The binder covers a patch of short helices and connecting loops on a helix-hairpin-helix DNA-binding motif class 1 domain-containing protein from Gammaproteobacteria. This surface mixes small hydrophobic side chains and exposed backbone with polar and acidic groups. The starting design is a helical minibinder of 90 residues. Nothing here is measured: all structures and binding effects are computational predictions.

Target sequence: MWKSIPYLILSLFLFGAQPLLAEPIDVNTASAEELAQLKGVGPSKAQAIIAYRDQHGPFVAVGELTQVRGLGPKFLEQNAEAITVSQPVADAARP

Starting binder: PSMEEYWNKMKELINKLAASEDEEEKERIKEEAIEVGEEGIRLADRLKDKLLRIIWVSIVEALKYRSPEMVEKIMESMREDFFELVKRNQ

In silico complex, binder last:
């Protein structure tokens, strides 16, 4: 019984699922709450990220995040390992 | 070639790419610009500089999947930090 938690964590590793602490946040699919966990991103900037991708389409490059007001190259350096930019989903999630 | 020389060459190529109206010429310029960006990535790897690498990867991906205008915007937003990296790596 007291070993159930280690098995759950080990199972996540074995499936290729990374621990939550190491999992990058996908800026194309993340919620405002998830984005707000990034260093230097509060509710206002999280909303700005979402507004940008709604207006301009999904991000295609990490550096494109600097087009969001208040995000600069130092934000990218601080969060380099915490973010990912998923490939645009071709037609797989068709309307 | 120095870090600054790669940056200046990229700016020149992006300007030429944006001004070109010939699709074949645009493809040649784009291919050259991508190669310059990849040299920048290799330089960043030799210097073990994560932010420099992020800058060049971002430029290359924007060249491949966005537009010269997006590359210009990215370079403008990163210009101050890029030149600070030039100083840091001297």
């Amino acid at each position: 019984m007291w070993k159930s938690i280690p098995y759950l964590i080990l199972s996540l590793f074995l499936f290729g699922a990374q621990p939550l602490l190491a999992e990058p946040i996908d800026v194309n699919t993340a919620s405002a709450e998830e984005l707000a966990q990034l260093k230097g991103v509060g509710p206002s900037k999280a909303q700005a990220i979402i507004a940008y991708r709604d207006q301009h389409g999904p991000f295609v490059a990490v550096g494109e995040l600097t087009q969001v007001r208040g995000l600069g190259p130092k934000f990218l350096e601080q969060n380099a390992e915490a973010i990912t930019v998923s490939q645009p989903v071709a037609d797989a999630a068709r309307p | 070639p120095s870090m600054e020389e790669y940056w200046n060459k990229m700016k020149e190529l992006i300007n030429k790419l944006a001004a070109s109206e010939d699709e074949e010429e645009k493809e040649r310029i784009k291919e050259e610009a991508i190669e310059v960006g990849e040299e920048g990535i290799r330089l960043a790897d030799r210097l073990k500089d994560k932010l420099l690498r992020i800058i060049w990867v971002s430029i290359v991906e924007a060249l491949k999947y966005r537009s010269p205008e997006m590359v210009e915007k990215i370079m403008e937003s990163m210009r101050e930090d890029f030149f600070e990296l030039v100083k840091r790596n001297q």

At the start, binder helix 3 runs past target Val60, Ala61, Val62 and Gly63, with its first residues against target Pro73, Glu77 and Glu81. The following binder loop meets target Pro58, Val60 and Glu64. Binder helix 4 returns across target Gly63, Glu64, Thr66, Gln67 and Pro73. Each mutant is made from, and compared with, the best design so far, called the baseline.

## Mutant 1: Val57→Glu

Binder Val57, in helix 3, has no steady contact with the target. With glutamate in its place, computed binding goes up, and the mutation joins the baseline.

Glu57 has no steady target partner either. Elsewhere, binder Ser58 now packs against target Gly63 and binder Ile74 against target Gln67, while binder Met70 leaves target Glu64. The benefit looks indirect, perhaps because glutamate suits a helix better than β-branched valine does.

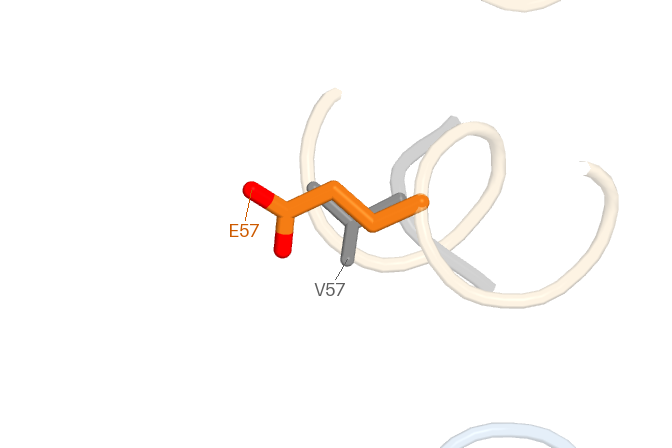
Val57→Glu, with the old side chain in gray and the new in orange; target residues, blue in the close-ups, are too distant to appear here. Only one of the repeated predictions is pictured each time, with dashes for its possible hydrogen bonds; a bond that most other predictions lack is treated as absent in the text.

## Mutant 2: Arg66→Val

From the binder loop, Arg66 hydrogen-bonds to the backbone of target His56 and Pro58, rests on target Val60 and forms a salt bridge with target Glu64. The valine mutant comes out far behind in the prediction and is dropped.

It cannot be placed on the target with confidence. Valine has neither arginine's charge nor its side-chain hydrogen-bond donors, so the loop probably loses a polar anchor.

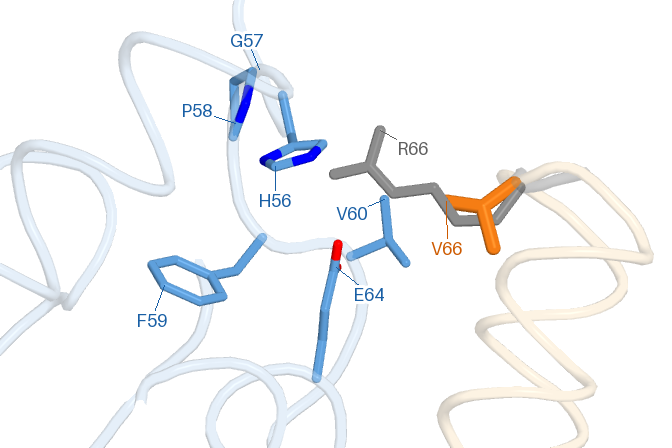
Arg66→Val, laid onto the baseline pose, near target His56, Pro58, Val60 and Glu64.

## Mutant 3: Ile54→Pro

Proline replaces binder Ile54, which in the baseline leans from helix 3 onto target Leu76. Computed binding goes down sharply, so isoleucine stays.

Pro54 only grazes target Val62. The salt bridge from binder Lys50 to target Glu81 disappears, as does the packing of binder Ser58 on target Gly63 and binder Met78 on target Thr66. Proline lacks a backbone amide hydrogen and likely distorts the helix while also giving up hydrophobic contact.

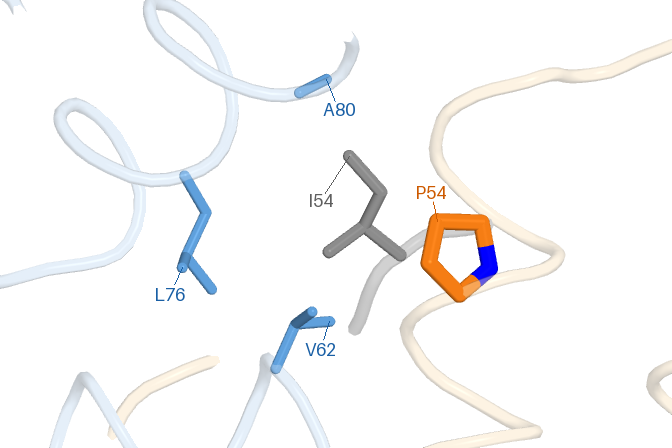
Ile54→Pro beside target Val62, Leu76 and Ala80.

## Mutant 4: Tyr65→Thr

Binder Tyr65, at the end of helix 3, lies against target Val60. Threonine here puts the design far behind in the prediction, and the baseline stands.

No reliable bound arrangement emerges. Short, β-branched threonine may fail to reach the target valine, and may also unsettle the end of the helix.

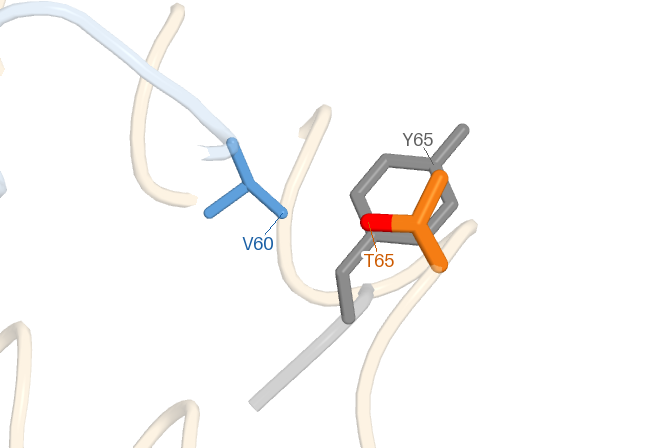
Tyr65→Thr with target Val60.

## Mutant 5: Met70→Lys

In helix 4, binder Met70 touches target Gln67. When it becomes lysine, computed binding goes down by a large margin, and the mutation is discarded.

Lys70 hydrogen-bonds to target Tyr52 instead. That bond apparently does not repay the lost packing, possibly because a charged group is costly to pull out of water at this spot.

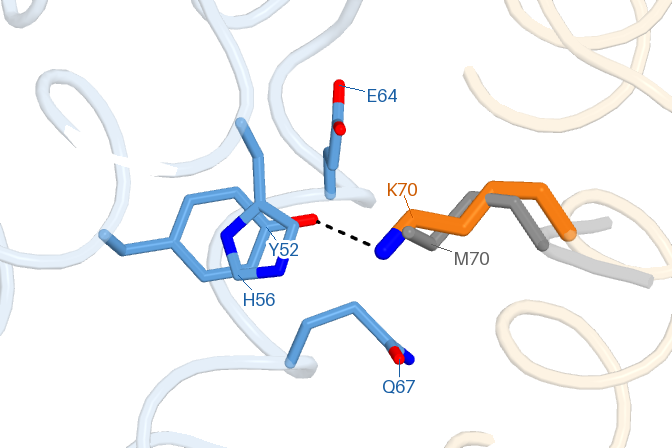
Met70→Lys among target Tyr52, His56, Glu64 and Gln67.

## Mutant 6: Lys73→Glu

This mutation reverses the charge of binder Lys73, a helix 4 residue whose backbone hydrogen-bonds to target Gln67. The mutant comes out far behind in the prediction and is not kept.

Glu73 makes the same backbone bond, so the contacts do not explain the loss. Longer-range repulsion from the target's acidic groups is one possibility.

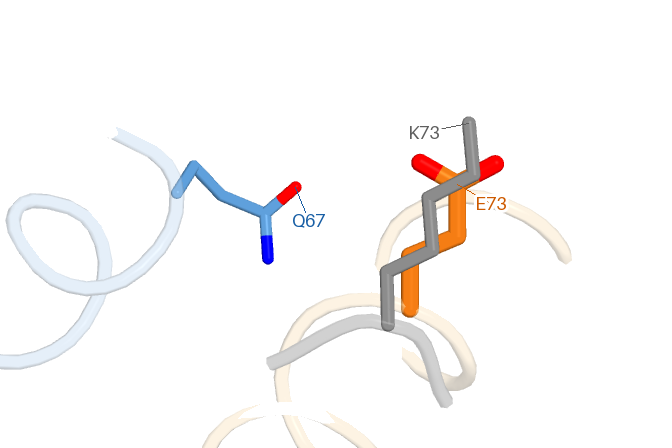
Lys73→Glu next to target Gln67.

## Mutant 7: Ser77→Tyr

Binder Ser77, a turn further along helix 4, hydrogen-bonds to target Thr66 and Gln67. With tyrosine, computed binding goes down steeply, and serine remains.

The binder's position on the target becomes uncertain. Tyrosine also carries a hydroxyl, but at the tip of a large ring that probably cannot fit where the two proteins approach so closely.

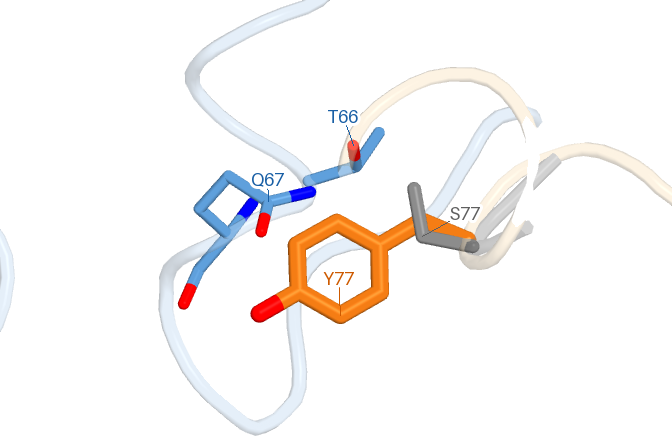
Tyr replacing Ser77, laid onto the baseline pose, with target Thr66 and Gln67.

## Mutant 8: Met78→His

Binder Met78 extends from helix 4 to target Thr66 and Pro73. The histidine mutant comes out ahead in the prediction, making Val57→Glu/Met78→His the baseline.

His78 gives up the proline contact, nestles against target Gly63 and Thr66, and hydrogen-bonds to the backbone of that glycine. Glycine leaves its backbone accessible, so a ring that can both pack and hydrogen-bond plausibly suits this spot. Elsewhere, binder Glu61 gains contact with target Val60, and binder Asp81 now sits near the like-charged target Glu77.

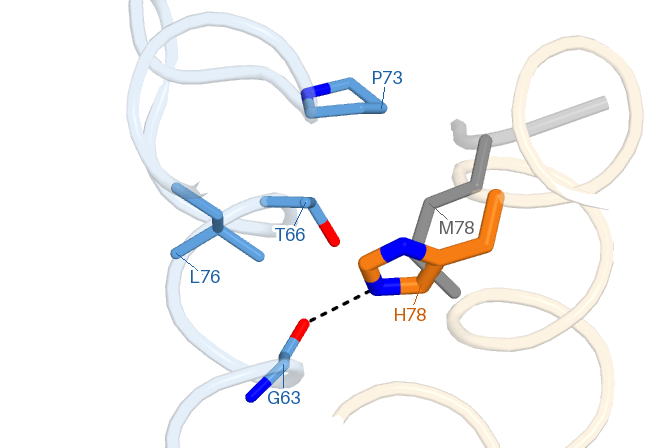
Met78→His with target Gly63, Thr66, Pro73 and Leu76.

## Mutant 9: Asp81→Phe

Phenylalanine replaces binder Asp81 of helix 4, which touches target Pro73 and lies close to target Glu77. Computed binding goes up, and the baseline becomes Val57→Glu/Met78→His/Asp81→Phe.

Phe81 covers target Pro73 and Glu77, and binder Arg88 gains a salt bridge to that same glutamate. Relief of charge repulsion, added nonpolar packing and the new ion pair may all contribute; this mutant does not separate them.

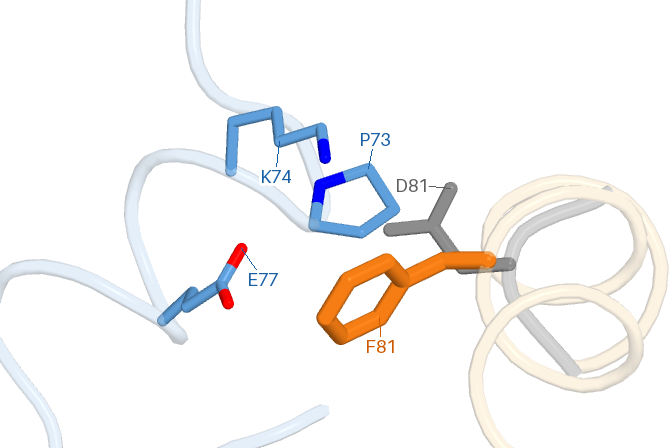
Asp81→Phe beside target Pro73, Lys74 and Glu77.

## Mutant 10: Phe81→Met

Binder Phe81, now resting on target Pro73 and Glu77, changes to methionine. The prediction is about level with the baseline, which keeps phenylalanine.

Met81 contacts target Pro73 and Lys74. An aromatic ring thus seems unnecessary, provided a sizeable uncharged side chain covers the proline.

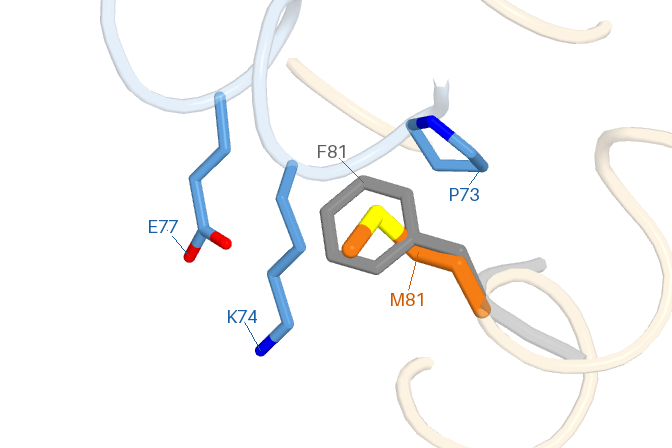
Phe81→Met with target Pro73, Lys74 and Glu77.

## Mutant 11: Arg66→Met

Binder Arg66 still links the loop to the backbone of target His56 and Pro58, and to target Val60 and Glu64. Methionine sends computed binding far down, so arginine is retained.

Met66 lies against target Val60 and Glu64, but the hydrogen bonds and salt bridge are gone, and binder Glu61 loses target Val60. Together with the valine mutant, this suggests that nonpolar contact, even from a long side chain, cannot replace the guanidinium group.

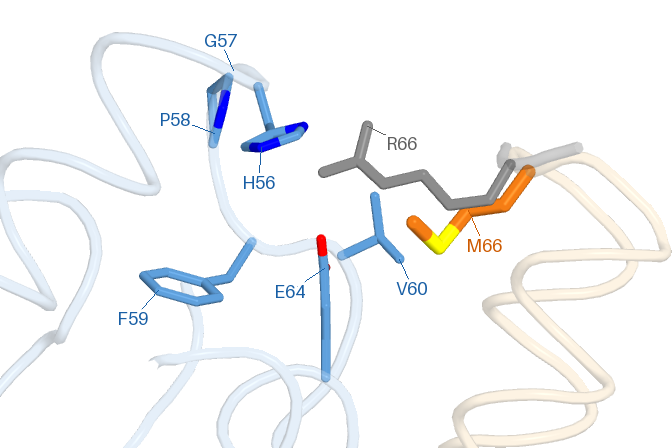
Arg66→Met near target His56, Pro58, Val60 and Glu64.

## Mutant 12: His78→Ser

Binder His78 sits against target Gly63 and Thr66, with a hydrogen bond to the glycine backbone. The serine mutant falls far behind in the prediction and is set aside.

Ser78 makes no lasting target contact. Binder Met70 and Ile74 both lose target Gln67, although the isoleucine picks up target Gly63. Serine is probably too short for a gap that histidine and methionine can span.

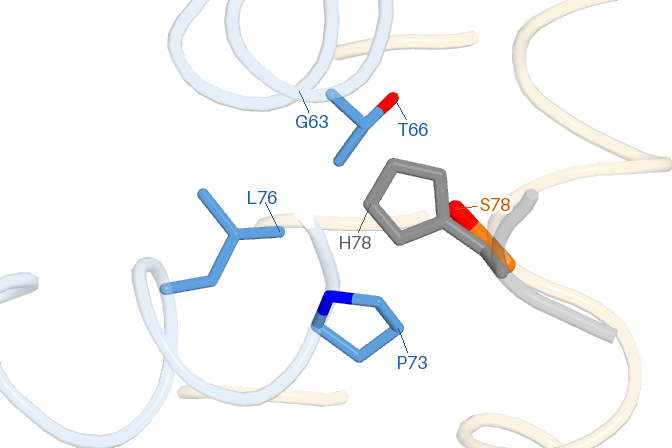
His78→Ser among target Gly63, Thr66, Pro73 and Leu76.

## Mutant 13: Tyr65→Gln

In this baseline, binder Tyr65 touches target Val60 and also hydrogen-bonds to target Asp91. With glutamine, computed binding is essentially unchanged, and tyrosine stays.

Gln65 keeps the valine contact without the bond to the aspartate. Set beside the threonine mutant, this suggests that reaching target Val60 matters more than the ring or its hydroxyl.

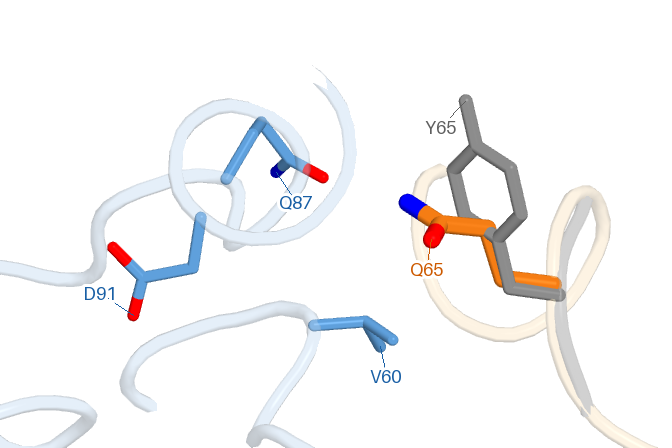
Tyr65→Gln with target Val60, Gln87 and Asp91.

## Mutant 14: Glu61→Tyr

Binder Glu61, in helix 3, lies across target Val60 and Ala61. The tyrosine mutant comes out roughly even in the prediction and is not carried forward.

Tyr61 meets the same target residues, while binder Ile74 loses target Gln67. The ring seems to offer these small side chains little beyond what the glutamate's carbon chain already supplies.

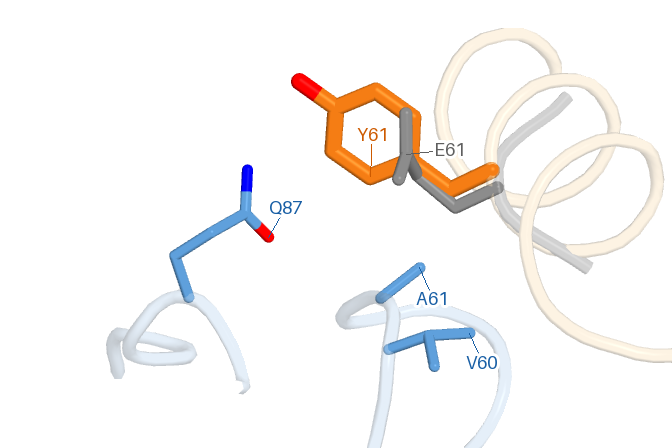
Glu61→Tyr beside target Val60, Ala61 and Gln87.

## Mutant 15: Glu61→Ala

Alanine now replaces the same binder Glu61 over target Val60 and Ala61. Computed binding holds about steady, leaving the baseline as it is.

The new alanine reaches only target Val60, and binder Ile74 again loses target Gln67. With acidic, aromatic and small residues faring alike, neither charge nor size appears critical here.

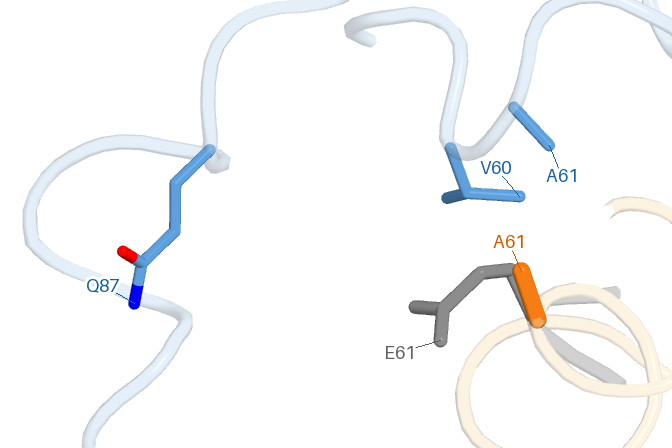
Glu61→Ala with target Val60, Ala61 and Gln87.

## Mutant 16: Glu31→Lys

Binder Glu31, in helix 2, has no consistent target partner. Switching it to lysine leaves computed binding about the same, and glutamate is kept.

Lys31 makes no steady target contact either, so the charge reversal is probably too remote to matter.

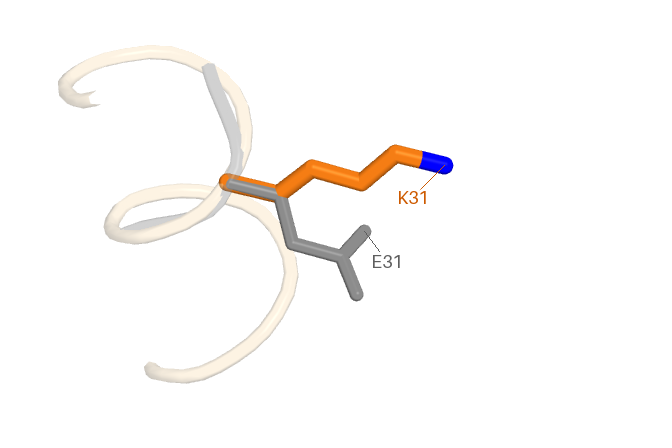
Glu31→Lys, with no target residue near enough to draw.

## The best design and what the target favors

The best design is Val57→Glu/Met78→His/Asp81→Phe. It comes out far ahead of the start in the prediction, with a confidently modelled interface.

Final binder: PSMEEYWNKMKELINKLAASEDEEEKERIKEEAIEVGEEGIRLADRLKDKLLRIIWESIVEALKYRSPEMVEKIMESHREFFFELVKRNQ

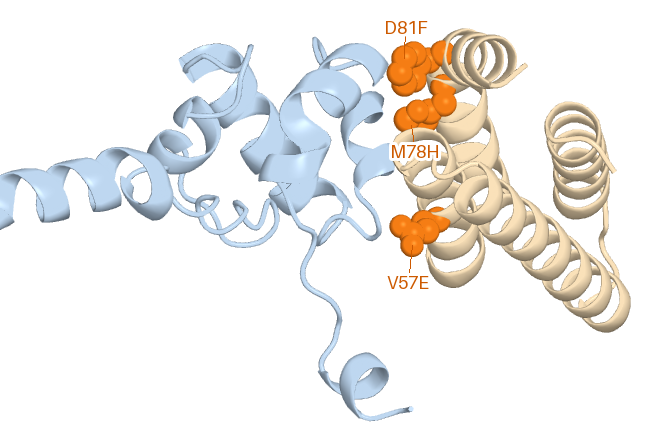
The whole final complex, with the target in pale blue, the binder in pale orange and the side chains of Val57→Glu/Met78→His/Asp81→Phe as orange spheres.

The predictions favor an interface carried by the binder loop and the helices on either side. At binder position 66 they favor arginine, which engages both the target's loop backbone and its Glu64. On helix 3, they favor hydrophobic isoleucine at 54 and a side chain at 65 long enough to reach target Val60, such as tyrosine or glutamine. Glutamate at binder position 57 appears to help indirectly, while 61 and 31 tolerate the substitutions tried.

On binder helix 4, the preferred residues are methionine at 70, lysine at 73 and a small hydrogen-bonding serine at 77, all around target Gln67. Histidine at binder position 78 supplies both reach and a hydrogen bond to the backbone of target Gly63. Binder position 81 does best with phenylalanine or methionine over target Pro73.

In the binder, the predictions argue against proline at 54, threonine at 65, nonpolar replacements at 66, lysine at 70, a bulky ring at 77, a very short side chain at 78, and negative charge at 73 or 81.